Scientist: The target is a nucleotidyltransferase from the FCB group.

Target sequence: MNHGLTSHNLEVIGGILGTLAPKITQVDLFGSRSTGNYRPNSDVDILLHGNLNQEEIDRLWTLFHESNLPLSVDITSYELTHYAPLKAHMDRVRKTLFTQQELLDFQAETSSDSDFDTFVKKTAKRVQGEDK

Starting nanobody, numbered sequentially like the target: QVQLQESGGGLVQAGGSLRLSCAASGNIFSLLAMGWYRQAPGKEREFVAAIRRYRPPRYADSVKGRFTISRDNAKNTVYLQMNSLKPEDTAVYYCASIYYGYWGQGTQVTVSS

Co-folded model of the target and the binder:
Amino acid sequence: MNHGLTSHNLEVIGGILGTLAPKITQVDLFGSRSTGNYRPNSDVDILLHGNLNQEEIDRLWTLFHESNLPLSVDITSYELTHYAPLKAHMDRVRKTLFTQQELLDFQAETSSDSDFDTFVKKTAKRVQGEDK
Amino acid sequence: QVQLQESGGGLVQAGGSLRLSCAASGNIFSLLAMGWYRQAPGKEREFVAAIRRYRPPRYADSVKGRFTISRDNAKNTVYLQMNSLKPEDTAVYYCASIYYGYWGQGTQVTVSS
């Protein structure tokens, strides 16, 4: 997908969304960055799937506002969107940015040093892609 | 997908130094946590060092204080600086994408006494 986001942009976005990784089942783009009609300073229009309440959405807004990301991030919950024309538009243009497993990997990035040490020793013997 | 290519191995005398490089490509998630593993003949592959994006590096006890892992995110390259090398460090060294459990082809390090 040609969304125009740098690796650093994606790390900030993924890290913030990763704080709720068990509850977010998928992250899509649905604005100009999903269609390829973006400018360098275009907003990042994020569509979240999952069992999120409004308090959790509001917290994500706060985290993005407090971040040093130089782009405005708009967050919309797919399940909390009830206006049918908007939902139909989202379905037409949405493109997946992160899977739930990718968000869980971001959450694991913040694991304690002890948990991480255990994981890396265990990983020495694993078949590729079977565990995080 | 994930592609990892190690370089910098070779023959070195005990007490010497080597620097390994790993050229990596993949998506952002496959490159979040990178590391080095090693496998000596007849032994199982073992953890050497790892680096997460936002946390200090982690090391196996056997190399702590002698080896330093670092990364250059602009070049997607991971390094392992190996100092005070011992014959026990002789192994094939593999660059790893840690969360995905992928390894490169490996580079041989041989430490002579």
């Amino acid at each position: 997908m040609n969304h125009g986001l740098t690796s650093h942009n994606l790390e900030v976005i993924g890290g913030i969304l990763g704080t709720l990784a068990p509850k977010i089942t998928q992250v899509d783009l649905f604005g100009s960055r999903s269609t390829g009609n973006y400018r360098p300073n275009s907003d990042v229009d994020i569509l979240l799937h999952g069992n999120l309440n409004q308090e959790e959405i509001d917290r994500l807004w706060t985290l993005f506002h407090e971040s040093n990301l130089p782009l405005s991030v708009d967050i919309t919950s797919y399940e909390l969107t009830h206006y049918a024309p908007l939902k139909a538009h989202m379905d037409r243009v949405r493109k997946t940015l992160f899977t739930q497993q990718e968000l869980l990997d971001f959450q694991a990035e913040t694991s304690s040093d002890s948990d991480f040490d255990t994981f890396v020793k265990k990983t020495a013997k694993r078949v590729q892609g079977e565990d995080k | 997908q994930v592609q990892l290519q190690e370089s910098g191995g070779g023959l070195v005398q005990a007490g010497g130094s080597l620097r390994l490089s790993c050229a990596a490509s993949g998506n952002i998630f496959s490159l979040l946590a990178m590391g080095w593993y090693r496998q000596a003949p007849g032994k199982e592959r073992e953890f050497v060092a790892a680096i997460r994006r936002y946390r200090p590096p982690r090391y196996a006890d056997s190399v702590k204080g002698r080896f330093t892992i670092s990364r250059d995110n602009a070049k997607n390259t991971v390094y392992l600086q190996m100092n005070s090398l011992k014959p026990e460090d002789t192994a094939v060294y593999y660059c790893a994408s840690i969360y995905y459990g992928y390894w490169g082809q490996g580079t041989q390090v041989t430490v002579s006494s």

Colleague: All the structures and changes in binding here come from prediction, not measurement.

Scientist: What happens with A50W and R55Y in the nanobody's CDR2?

Colleague: That variant is predicted to bind worse than the starting design. It enlarges a small side chain and trades a positive charge for an aromatic ring. Neither design can be placed reliably on the target, so contacts offer no explanation.

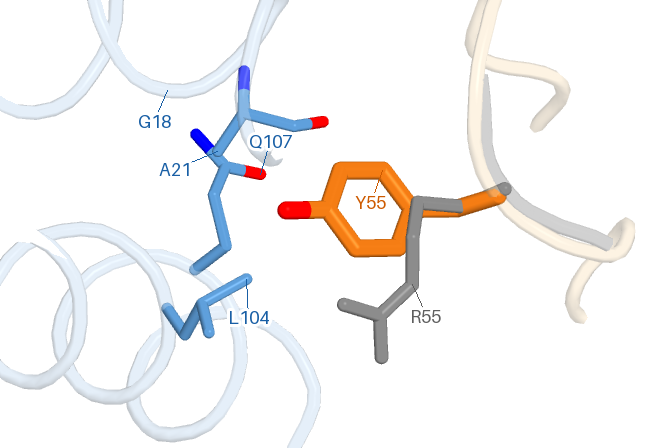
R55Y near target G18, A21, L104 and Q107, with the old binder laid onto the new pose, the old side chain gray, the new one orange and target residues blue. Each close-up shows one of several predicted models, with close polar atoms joined by dashes; the text follows the consensus of the predictions, so the two can differ.

Scientist: And R52F with Y54I, in the same loop?

Colleague: Predicted binding is worse, so we keep the starting design. Both swaps replace side chains capable of hydrogen bonding with purely hydrophobic ones, but the placement remains uncertain and neither can be singled out.

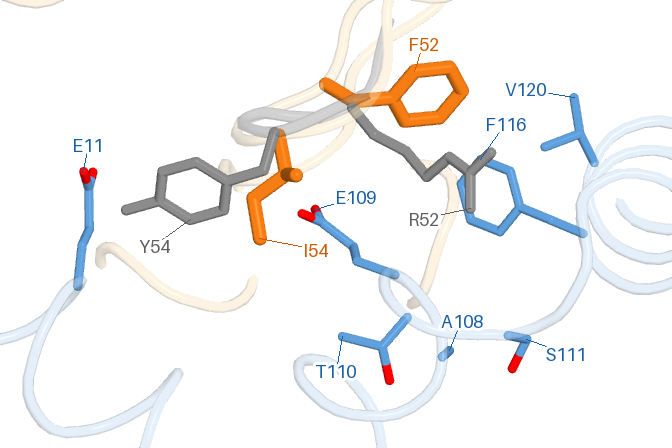
R52F and Y54I with target residues including E11, E109 and F116.

Scientist: How about R53A in CDR2 with G101T in CDR3?

Colleague: It is predicted to bind about the same, and we carry neither swap forward. The variant does settle into a pose, where the backbone of binder A53 hydrogen-bonds to target E109 and binder T101 grazes target Q128.

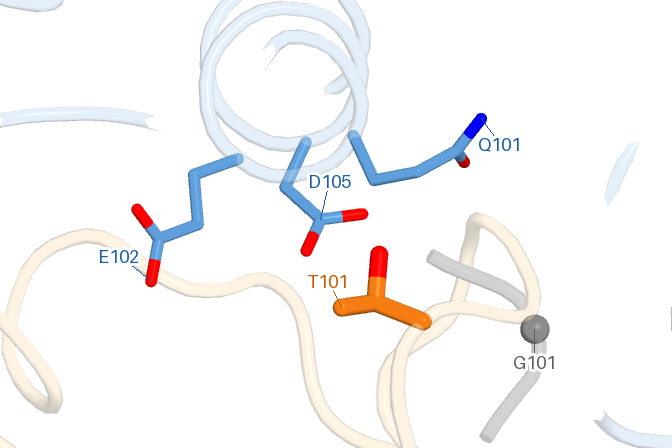
G101T near target Q101, E102 and D105, with the old binder laid onto the new pose.

Scientist: What does R53K do by itself?

Colleague: It is predicted to bind better and becomes the current lead. Where the starting design has no dependable pose, binder K53 lies against target E11 and forms a salt bridge with it, while its backbone hydrogen-bonds to target E109. Alanine allows that backbone bond too, but cannot pair with an acid. Since arginine is also positive, lysine's shape may matter along with its charge.

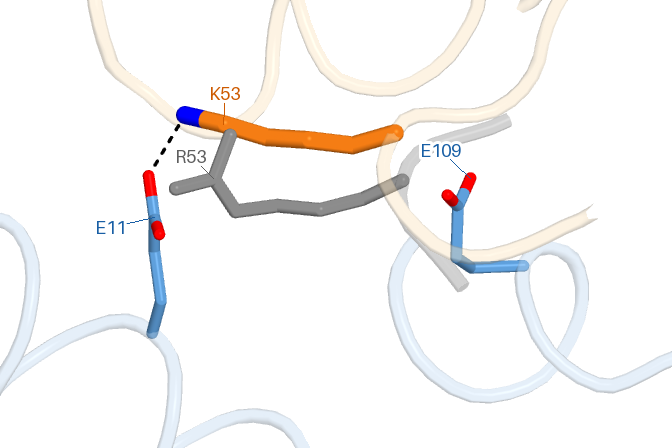
R53K beside target E11 and E109.

Scientist: What about L32K in CDR1?

Colleague: The prediction is for worse binding. In the current lead, binder L32 rests against D105, F106 and E109 on a target helix. Lysine might seem suited to those acids, yet the pose becomes uncertain. Leucine's hydrophobic contact may be important in this version of the loop.

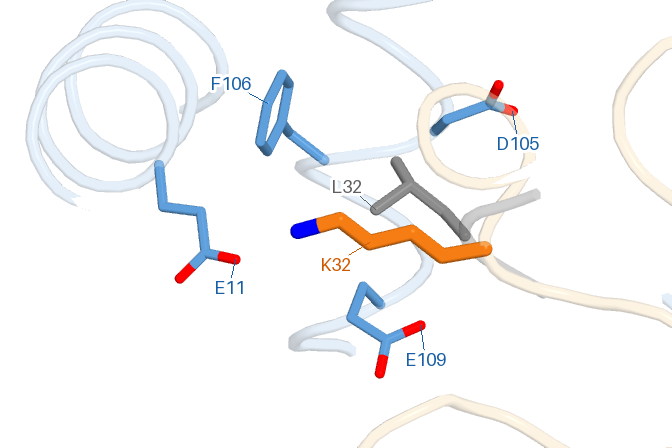
L32K with target E11, D105, F106 and E109.

Scientist: How do Y100S and G101Q fare together in CDR3?

Colleague: The pair is predicted to bind worse. Binder Y100 only skims target E102 and D105, and binder G101 skims target Q128 and G129. The variant has no clear placement, and such faint contacts don't reveal which swap is responsible.

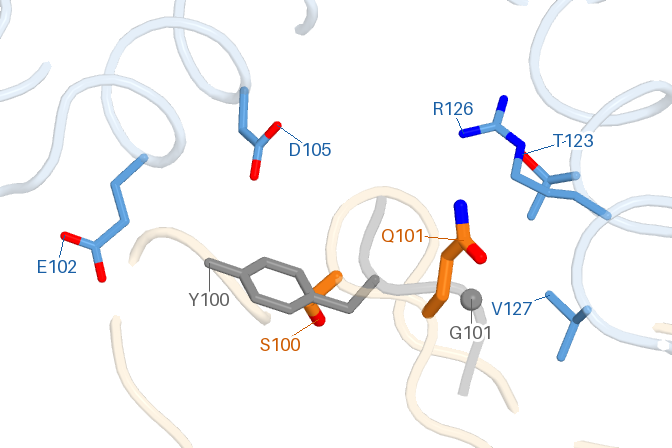
Y100S and G101Q with target residues including E102, D105 and R126.

Scientist: And L32R with Y100D?

Colleague: Worse than the current lead, by prediction, and without a reliable pose. Arginine replaces the leucine touching target F106, while aspartate could bring a negative charge close to target E102 and D105. Either might be unfavorable, but their effects can't be separated.

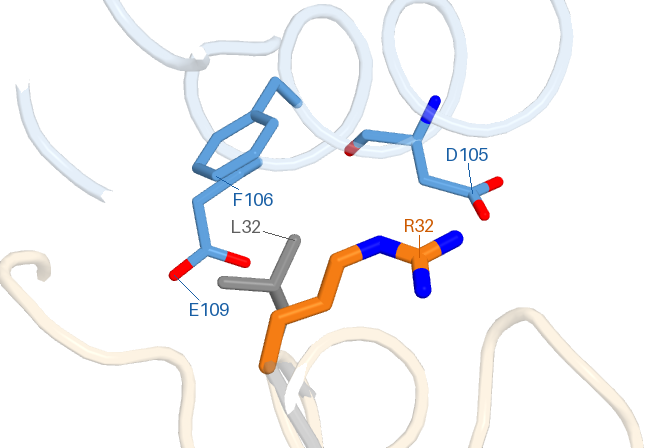
L32R near target D105, F106 and E109, with the variant laid onto the earlier design's pose.

Scientist: What does I28F do in CDR1?

Colleague: This variant is predicted to bind worse. Binder I28 nestles against target S7, L10 and F106, a largely hydrophobic patch. Phenylalanine matches that chemistry, but the pose is no longer dependable. Perhaps the larger ring doesn't fit with the loop arranged as it is.

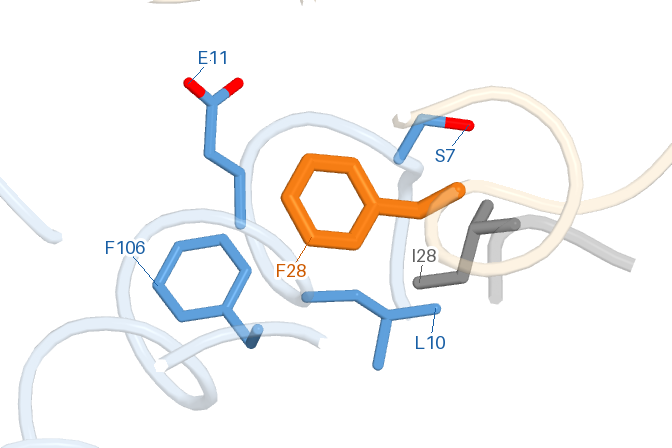
I28F with target S7, L10, E11 and F106.

Scientist: And L31M, a little further along?

Colleague: Predicted binding gets worse. Binder L31 makes no consistent contact with the target, and with methionine the whole placement is in doubt. The contacts leave this one unexplained.

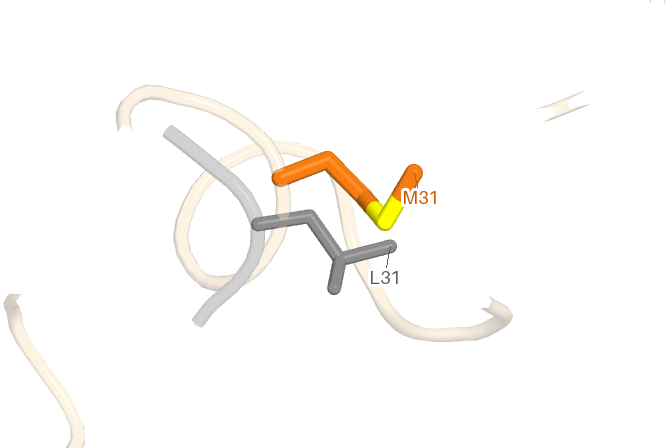
L31M, with no target residue close enough to be drawn.

Scientist: What about G101Q alone?

Colleague: It too is predicted to bind worse. Glycine's light touch on target Q128 and G129 gives way to an unsettled pose, possibly because glutamine needs more room or restricts the backbone. So the earlier result for Y100S with G101Q need not reflect on the serine.

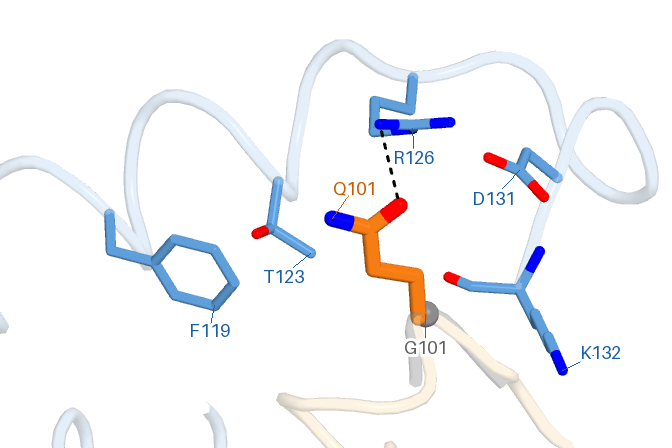
G101Q with target residues including F119, T123 and R126.

Scientist: How does F29Y in CDR1 turn out?

Colleague: Worse binding is predicted. Binder F29 sits against target F98, E102 and F106, and tyrosine leaves no trustworthy pose. The swap adds only a hydroxyl, which may be hard to accommodate beside those aromatic rings.

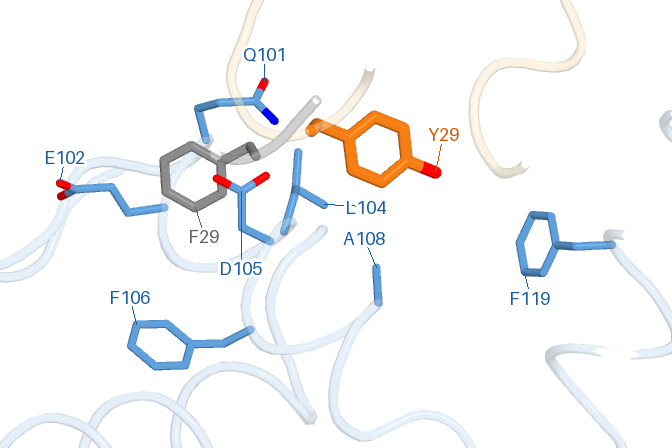
F29Y with target residues including E102, D105 and F106.

Scientist: And L32Y?

Colleague: That is also predicted to bind worse. Leucine's contacts with target D105, F106 and E109 are replaced by an uncertain placement. As with lysine, the side chain may simply fit this version of CDR1 less well than leucine.

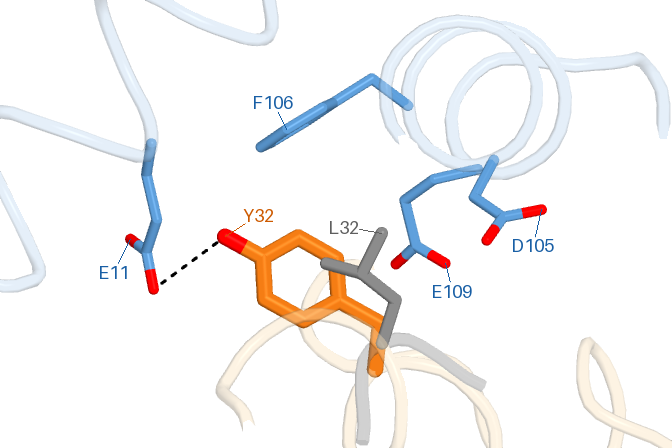
L32Y with target E11, D105, F106 and E109.

Scientist: What if L32W comes with Y54L?

Colleague: The variant is predicted to bind worse, so the current lead still carries only R53K. In that lead, binder Y54 hydrogen-bonds to target E11 through its side chain and to E109 through its backbone. Leucine cannot make the side-chain bond, and tryptophan adds considerable bulk at binder position 32. Either could explain why the pose becomes unreliable.

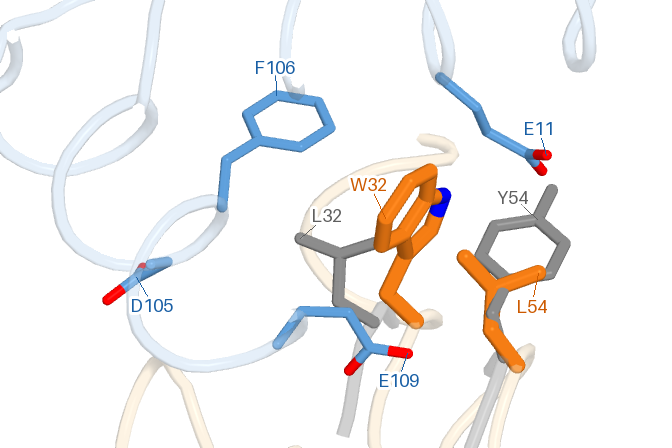
L32W and Y54L with target E11, D105, F106 and E109.

Scientist: How about A33P in CDR1 with Y100S?

Colleague: Together they are predicted to bind better, and both enter the current lead. Binder A33 touches only target F116, whereas P33 also meets D105, A108 and E109. In place of tyrosine's glancing contact, binder S100 rests on target Q101 and hydrogen-bonds to D105 through both backbone and side chain. Proline may fill space and stiffen its loop while little serine gets close to the acid, though neither can take sole credit.

CDR1 contacts shift as well. Binder I28 leaves target L10 for F98 and E102, binder F29 loses those two, and binder L31 now reaches target L10.

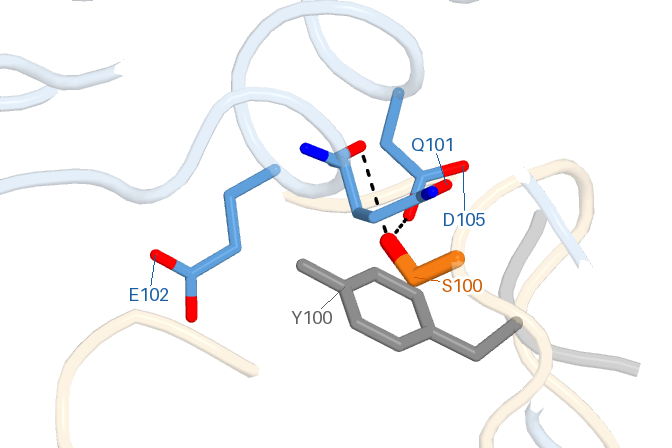
Y100S with target Q101, E102 and D105.

Scientist: What does L31M do in this background?

Colleague: This time the prediction is for better binding, and the swap joins the current lead. Binder L31 now touches target L10, E11 and F106. Methionine keeps those and reaches target F98 too. With this position engaged, a longer, flexible hydrophobic chain plausibly fits the patch better. The gain comes despite binder I28 losing target F98, and despite K53's packing and Y54's hydrogen bond with target E11 disappearing.

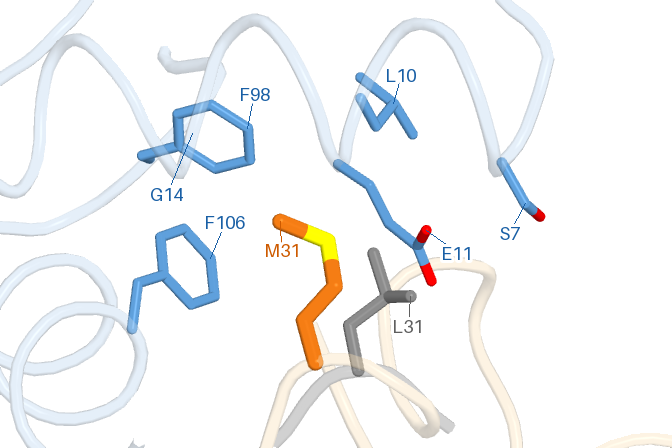
L31M with target residues including L10, E11, F98 and F106.

Scientist: And Y99R in CDR3?

Colleague: It is predicted to bind better, so it goes into the current lead. Like tyrosine, binder R99 lies against target L104, D105 and F119, with a backbone hydrogen bond to D105. It loses the contact with target A108 and the backbone bond to R126, while binder S100 gains packing against D105. A positive charge may suit this acidic neighborhood, but no new salt bridge appears, and the contacts don't fully explain the gain.

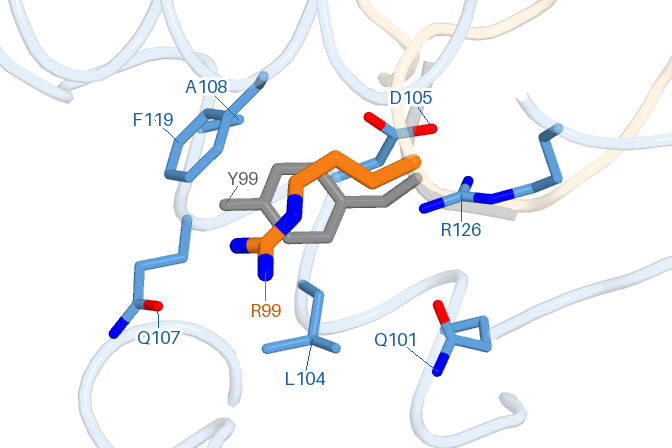
Y99R with target residues including L104, D105, F119 and R126.

Scientist: What about I28F and L32K together?

Colleague: The pair is predicted to bind better and gives the new current lead. Binder I28 touches only target E102 at this point, whereas F28 spreads across L10, F98, E102 and F106. Binder K32 gives up leucine's contact with target F106 but stays against D105 and forms a salt bridge with it.

Binder M31 trades target L10 and F98 for E109, Y54 regains its hydrogen bond to target E11, and Y102 meets target Q101. Binder R55 loses a hydrogen bond to the backbone of target T110.

Each swap alone is predicted to bind worse in the earlier background. The intervening changes may make room for them, or the ring may cover the hydrophobic patch and free position 32 to pair with the acid. These variants can't distinguish the two explanations.

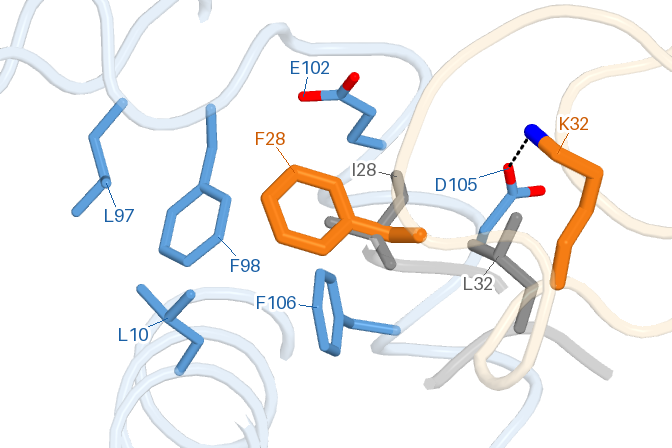
I28F and L32K with target residues including L10, F98, D105 and F106.

Scientist: Which design comes out best overall?

Colleague: That one, carrying I28F, L31M, L32K, A33P, R53K, Y99R and Y100S. It is predicted to bind far better than the start, and its interface is modelled with confidence.

Final sequence: QVQLQESGGGLVQAGGSLRLSCAASGNFFSMKPMGWYRQAPGKEREFVAAIRKYRPPRYADSVKGRFTISRDNAKNTVYLQMNSLKPEDTAVYYCASIRSGYWGQGTQVTVSS

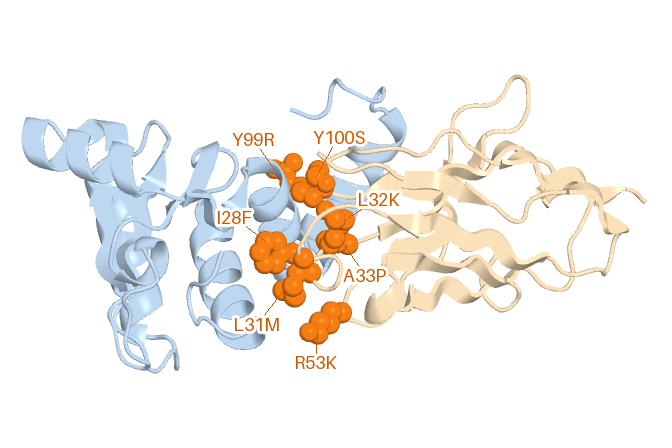
The whole final complex, with the target pale blue, the binder pale orange and side chains that differ from the start as orange spheres.

Scientist: So what does this target want from a binder?

Colleague: The predictions favor hydrophobic contacts bordered by partners for the target's acids. In CDR1, aromatic F28 covers the target's L10, F98 and F106 patch, with flexible M31 also meeting F106. Compact P33 fits against target A108 and F116. Binder A50 and I98 also meet F116, while framework F47, Y37 and W103 extend the contact across target V120, T123 and Q128.

Positive side chains suit the acids: binder K32 pairs with target D105, K53 with E11, R52 and R55 with D113, and R58 with D117. Binder Y54 supplies a hydroxyl for target E11, and small, polar S100 does so for D105. Long R99 lies along target L104, A108 and F119 and hydrogen-bonds to Q107, though it sits near the like charge of target R126.

In the backgrounds tried, the predictions argue against tyrosine at binder positions 29 and 32 and glutamine at 101. Less certainly, since the swaps come in pairs, they discourage stripping CDR2 of its charged and polar side chains or putting an acid at 100. At binder positions 28, 31 and 32, the favored side chain depends on the rest of the design, so a swap is best judged alongside its neighbors.